Student: The target's only tryptophan lies in a largely helical binding site. The protein is listed as Immunoglobulin, from Eubacteriales, and this may be one domain of it: MTLTKVEQETIVLFNEAEATASVYTHNAALQRILLELCQSHPAQASRTEDNRHGGLTFEIPKKWVKIAPPRALSEAQKKVLEDMNRRNQERRK

The starting minibinder is: SNYEPSAYFYYDENGNEFLVLEDERLDRPITDADIAAAIARFERRTGVRVTEPLEELEGVTYVIIESGDMFYVIMFEGNDILVMAREALPHQ

Tutor: Bear in mind that every structure and binding outcome here is a computational estimate, and none has been measured.

Student: Binder Phe71 lies against target Met84, Arg87, Asn88 and Arg91, Asp80 pairs with target Arg71, and His91 touches target Arg91. Does Phe71Trp + Asp80Glu + His91Asn disrupt association?

Tutor: No, predicted association is unaffected, so the start remains the running best. Trp71 and Glu80 add hydrogen bonds to target Asn88 and Gln77 respectively, but Asn91 makes no steady contact. Lost packing around target Arg91 may offset the gains.

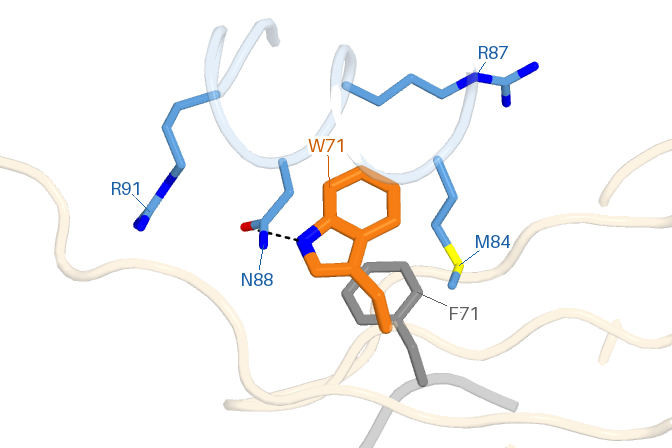
Phe71Trp beside target Met84, Arg87, Asn88 and Arg91, with the old side chain gray, the new one orange and target residues blue. Throughout, dashed lines are the polar contacts of just the one model drawn; some don't hold up in repeat predictions, and the text doesn't count them.

Student: Binder Leu21 touches target Ile33, Val60 meets target Ala76, Gln77 and Val80, and Ile64 meets target Asp83, Met84 and Arg87. Does Leu21Arg + Val60Tyr + Ile64Asp improve or worsen binding?

Tutor: It worsens predicted binding. Arg21 and Asp64 form salt bridges with target Glu36 and Arg87, while Tyr60 keeps only Ala76. Charges beside nonpolar residues may cost more in shed water than their bridges repay.

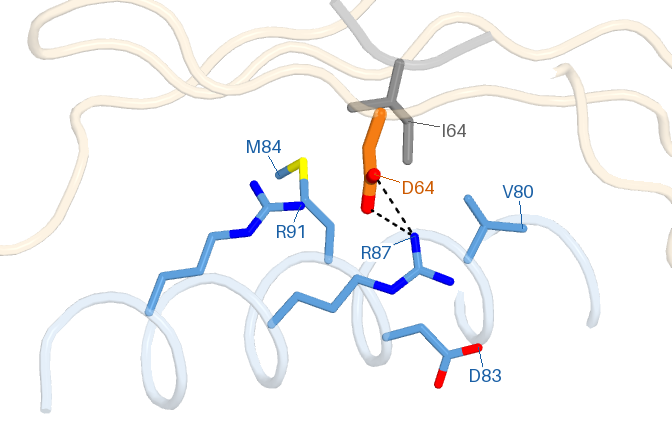
Ile64Asp among target Asp83, Met84 and Arg87.

Student: Near Val60, binder Leu57 rests on target Lys79. Tell me plainly whether Leu57Ile + Val60Leu helps or harms binding.

Tutor: Neither, really, in the predictions. Both keep their partners, suggesting that this patch tolerates similar aliphatic side chains.

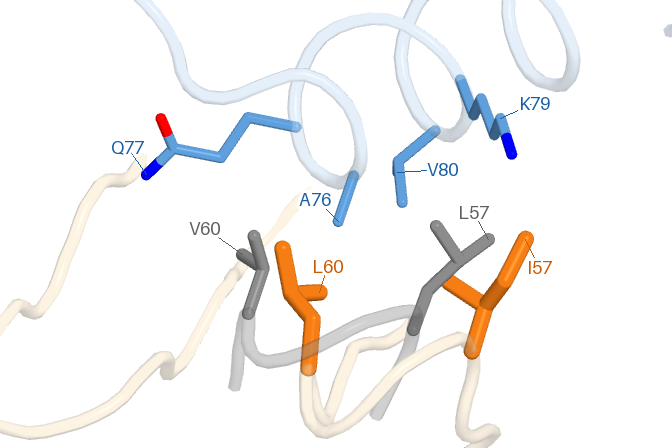
Leu57Ile + Val60Leu beside target Ala76, Gln77, Lys79 and Val80.

Student: Binder Pro5 touches target Leu37 and Trp64, and Asp23 pairs with target Arg71. Does Pro5Ile + Asp23Gln disrupt association?

Tutor: No, modelled association is unaffected. Ile5 keeps both contacts, and Gln23 touches Arg71 without the salt bridge. New contacts from binder Tyr3 to target His41 and Trp64 may compensate.

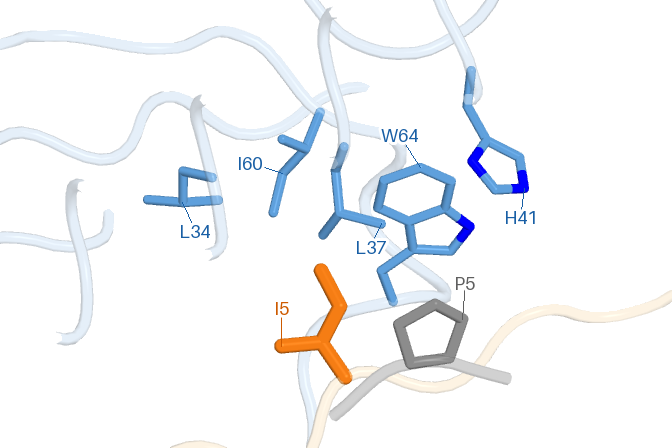
Pro5Ile near target Leu37, His41 and Trp64.

Student: In the binder's tail, Leu89 lies along target Asn88, Gln89 and Arg92, and Gln92 touches target Arg92 and Lys93. Can you tell me whether Leu89Asp + Gln92Ser improves or worsens binding?

Tutor: Neither; the prediction looks neutral. Asp89 gains a salt bridge to target Arg92, perhaps balancing the packing lost as Ser92 disengages.

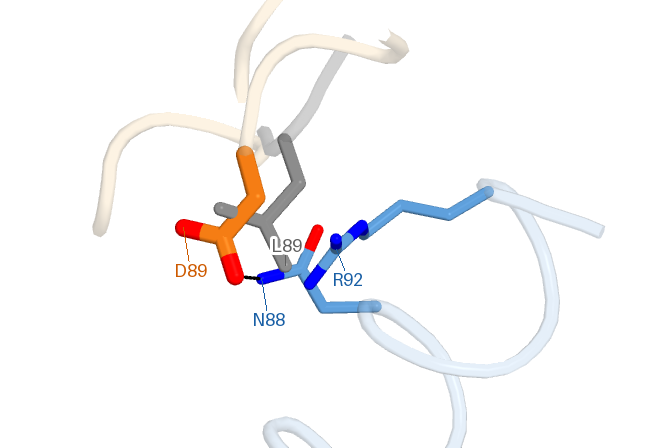
Leu89Asp beside target Asn88 and Arg92, with the old binder laid onto the new pose.

Student: Binder Arg86 touches target Met84 and hydrogen-bonds to Asn85. With that same tail glutamine changing too, does Arg86Gln + Gln92Asn help or harm?

Tutor: Neither, as computed. Gln86 hydrogen-bonds to target Asn85 and Asn88, while Asn92 only grazes target Arg92. Position 86 seems not to need a charge.

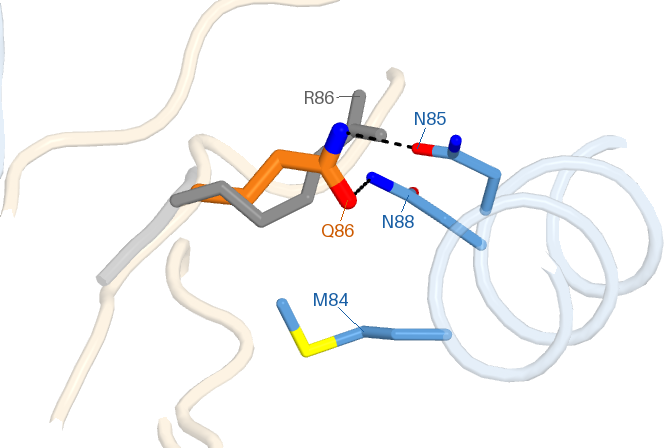
Arg86Gln near target Met84, Asn85 and Asn88.

Student: Binder Glu66 and Asp80 pair with target Arg91 and Arg71, and Tyr72 hydrogen-bonds to target Glu36. Does Glu66Asp + Tyr72Phe + Asp80Glu disrupt association?

Tutor: No, it is predicted to be unaffected. Both acids keep their salt bridges, so charge may matter more than length. Phe72 loses the hydrogen bond at no evident net cost.

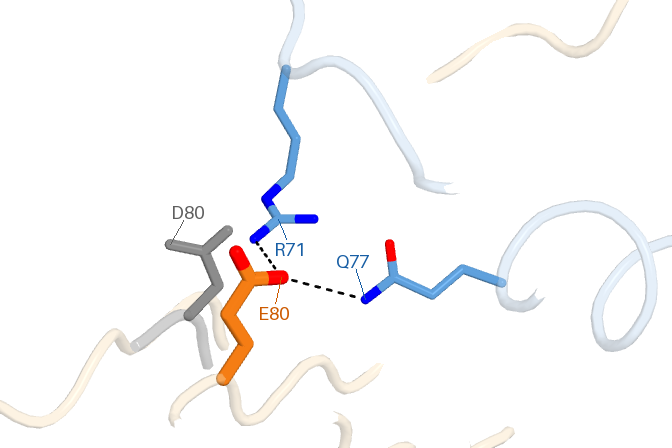
Asp80Glu beside target Arg71 and Gln77.

Student: Binder Ala7 has no steady contact, and Phe71 sits on the target helix around Met84. Does Ala7Leu + Phe71Trp improve or worsen binding?

Tutor: It improves predicted binding, and this mutant becomes the running best. Leu7 reaches from its loop to target Leu37. Trp71 keeps the old ring's partners and adds a hydrogen bond to target Asn88. Tryptophan also appears in an earlier neutral mutant, which hints at a role for leucine's hydrophobic contact, but neither substitution is isolated.

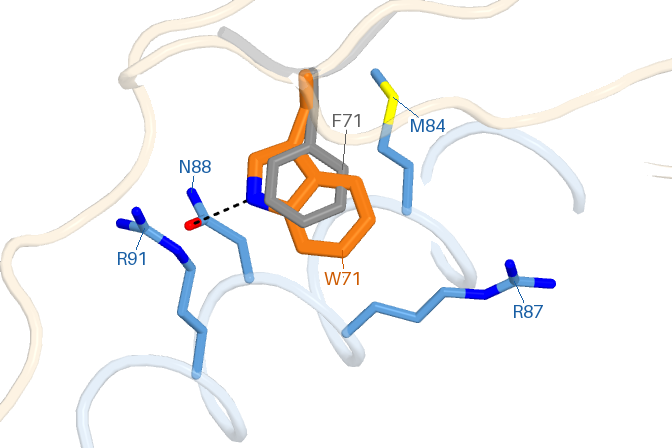
Phe71Trp against target Met84, Arg87, Asn88 and Arg91.

Student: Binder Tyr62 touches target Val80, and Met70 touches target Ala29 and Arg32. Tell me plainly whether Tyr62Arg + Met70Phe helps or harms.

Tutor: It harms modelled binding. Phe70 adds contact with target Ala28. Arg62 pairs with target Asp83 but sits close to target Arg87, which loses its bridge to binder Glu55. Repulsion between the arginines is a plausible cause.

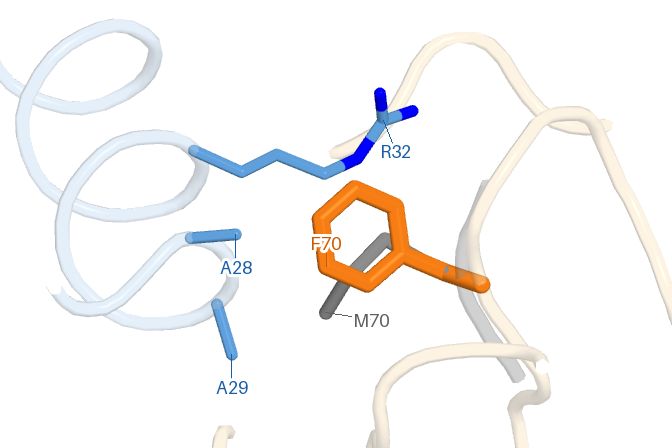
Met70Phe near target Ala28, Ala29 and Arg32.

Student: Binder Phe9 nestles against target Asn27 and Leu30, Leu57 meets target Lys79, and Asp80 pairs with target Arg71. Does Phe9Tyr + Leu57Tyr + Asp80Pro disrupt association?

Tutor: Yes, predicted association is severely disrupted. Tyr57 adds target Ala76, but Tyr9 only skims its partners and binder Glu17 loses its hydrogen bond to Asn27. Pro80 gives up the salt bridge and, lacking a backbone NH, may strain its strand. The damage could come from several places.

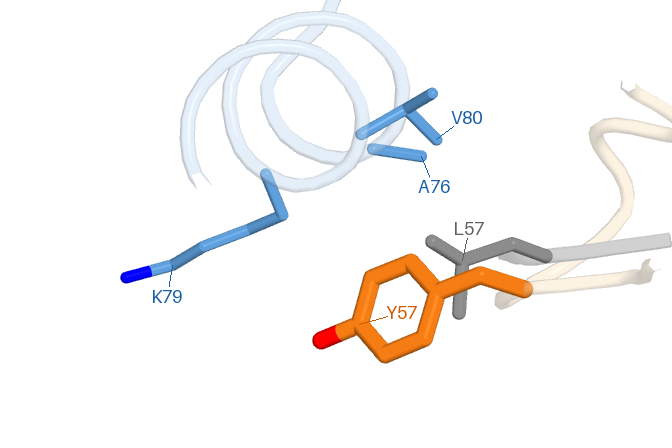
Leu57Tyr beside target Ala76, Lys79 and Val80.

Student: Binder Phe9 has those same partners, while Leu89 and Gln92 hold the target helix's end around Arg92. Does Phe9Tyr + Leu89Lys + Gln92Asn improve or worsen binding?

Tutor: It worsens it in the predictions. Lys89 loses target Gln89 and Arg92, perhaps through charge repulsion, and Asn92 retains only target Lys93. Tyr9 again makes little contact, and the Glu17 hydrogen bond again disappears, suggesting that the added hydroxyl fits poorly.

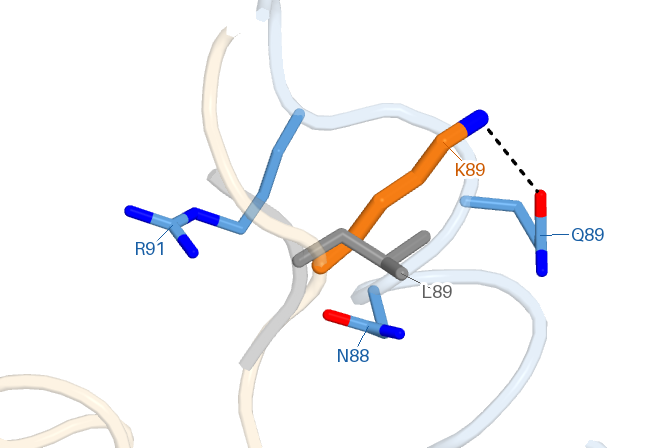
Leu89Lys near target Asn88, Gln89 and Arg91, with the old binder laid onto the new pose.

Student: Binder Glu4 touches target Lys63, and Arg45, in the binder's helix, touches target Leu37. Does Glu4Asp + Arg45Lys help or harm?

Tutor: Neither, really, as modelled. Asp4 shifts to target Trp64, while Lys45 keeps Leu37 and makes a backbone hydrogen bond to target Ser40. Conserving both charges probably limits the effect.

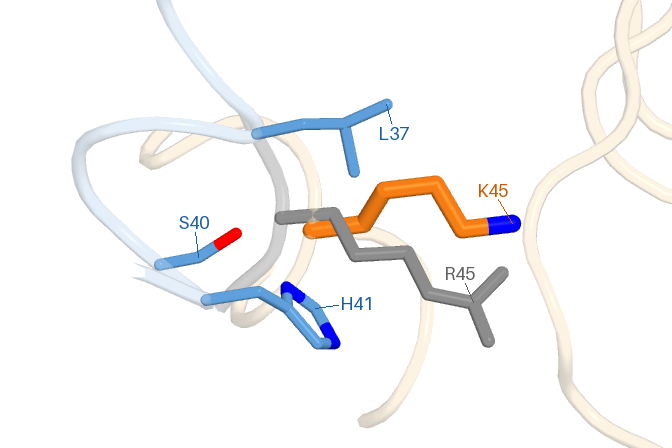
Arg45Lys beside target Leu37, Ser40 and His41.

Student: Binder Tyr10 lies on target Leu73 and Leu81, Thr46 on target Glu36, and Met70 on target Ala29 and Arg32. Does Tyr10Trp + Thr46Tyr + Met70Asp disrupt association?

Tutor: No, predicted association is promoted, and all three join the running best. Trp10 keeps both leucines, adds target Pro70 and hydrogen-bonds to the backbone of target Arg71. Tyr46 covers target Ile33 and Leu37, and Asp70 pairs with target Arg32. Larger rings on nonpolar patches and an acid beside arginine all plausibly help, though their shares are unknown.

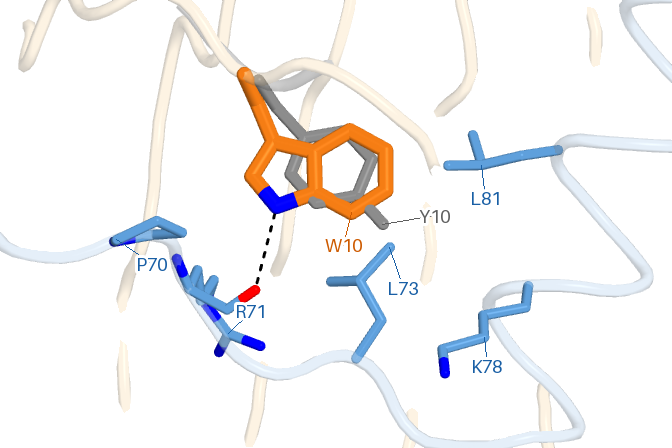
Tyr10Trp among target Pro70, Arg71, Leu73 and Leu81.

Student: Binder Tyr46 now covers that patch, Trp71 hydrogen-bonds to target Asn88, and Leu89 touches target Asn88, Gln89 and Arg92. Can you tell me whether Tyr46Phe + Trp71Met + Leu89Ser improves or worsens binding?

Tutor: It worsens computed binding. Phe46 leaves target Ile33 and Leu37 for Arg32, Met71 loses the hydrogen bond and target Arg91, and Ser89 loses Gln89. Thinner packing on both target helices is a likely reason.

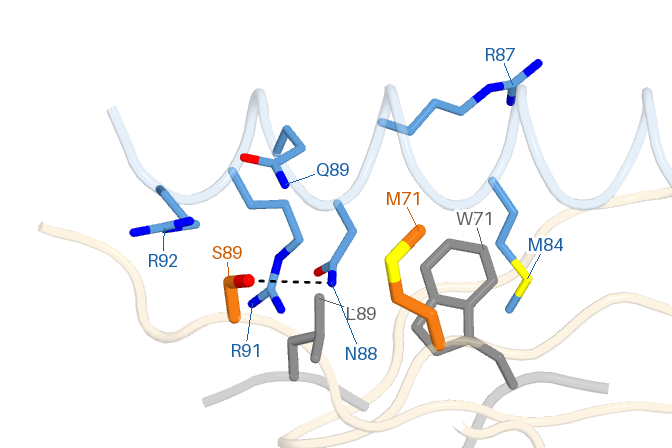
Trp71Met + Leu89Ser along target Met84, Asn88, Arg91 and Arg92.

Student: Binder Ser6 brushes target Trp64 and Lys66, and Glu66 forms a salt bridge with target Arg91. Tell me plainly whether Ser6Asn + Glu66Gln helps or harms.

Tutor: It harms predicted binding greatly. Asn6 has no steady contact, and Gln66 trades the bridge for a hydrogen bond. Since aspartate is tolerated there, the lost charge is a reasonable suspect. However, distant contacts with target Ser40, His41 and Trp64 also go, so Asn6 may share the blame.

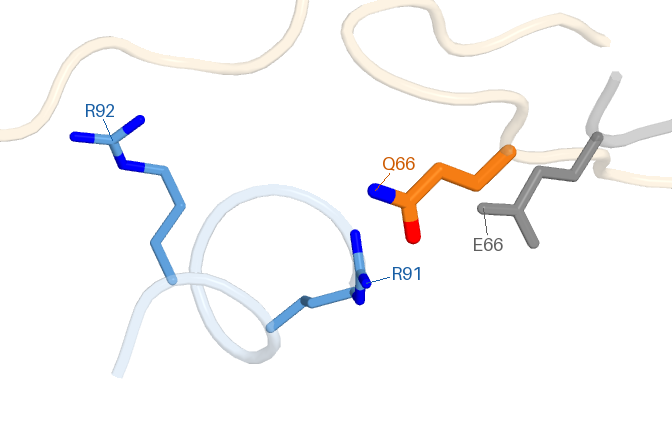
Glu66Gln near target Arg91 and Arg92.

Student: Binder Arg25 has no steady contact, Arg45 meets target Ser40 and His41, and Glu58 pairs with target Lys79. Does Arg25Ile + Arg45Ala + Glu58Asp disrupt association?

Tutor: No, modelled association is promoted, making this the running best. Ile25 grazes target Arg71, Ala45 keeps the backbone hydrogen bond to Ser40, and Asp58 keeps the salt bridge. Binder Asn2 gains target Gln44, and Tyr3 gains target Leu37 and His41. Removing arginines may ease repulsion from a basic target and make room for the binder's N-terminus, but the substituted residues' own contacts do not explain the gain.

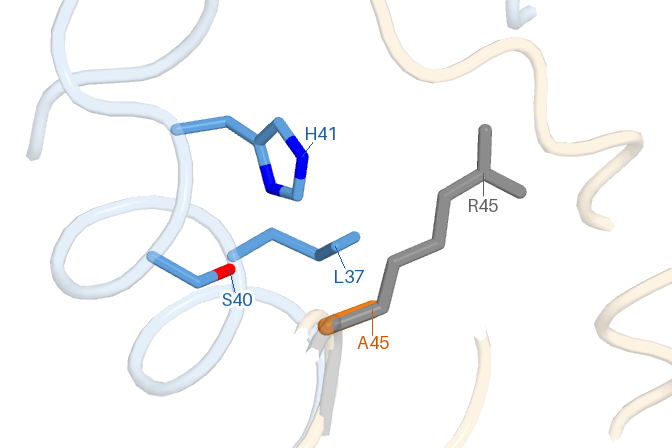
Arg45Ala beside target Leu37, Ser40 and His41.

Student: Which design is best overall?

Tutor: That one, predicted to bind far better than the start. It carries Ala7Leu + Tyr10Trp + Arg25Ile + Arg45Ala + Thr46Tyr + Glu58Asp + Met70Asp + Phe71Trp, and its interface is modelled with confidence: SNYEPSLYFWYDENGNEFLVLEDEILDRPITDADIAAAIARFERAYGVRVTEPLEELDGVTYVIIESGDDWYVIMFEGNDILVMAREALPHQ

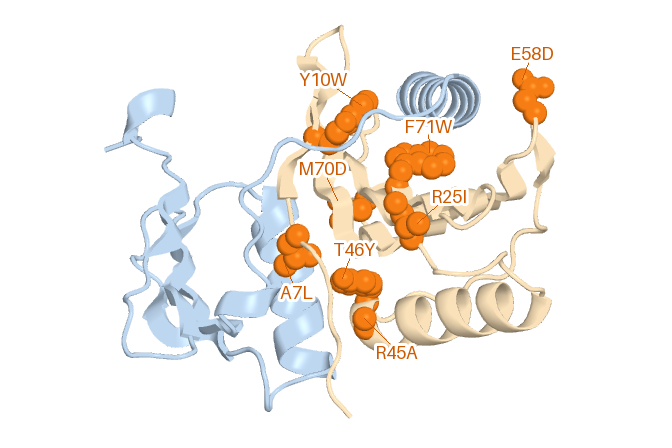
The final complex, with the target pale blue, the binder pale orange and side chains that differ from the start as orange spheres.

Student: What does this target want from a binder?

Tutor: The predictions favor broad hydrophobic coverage. On one side, binder Phe9, Leu19, Leu21 and Tyr46 cover target Leu30, Ile33 and Leu37, while the N-terminal loop holds target Trp64. On the other, binder Trp10 covers target Leu73 and Leu81, Val60, Tyr62 and Ile64 line target Val80 and Met84, and Trp71 combines packing with a hydrogen bond to target Asn88.

Around these patches, they favor acids at binder positions 58, 66, 70 and 80, facing target Lys79, Arg91, Arg32 and Arg71 respectively. The warnings all come from combined substitutions, but they point away from tyrosine at binder position 9, proline at 80, a neutral residue at 66, trimming the side chains at 46, 71 and 89 together, and charges at the packing positions 21, 62 and 64, even when a new salt bridge forms.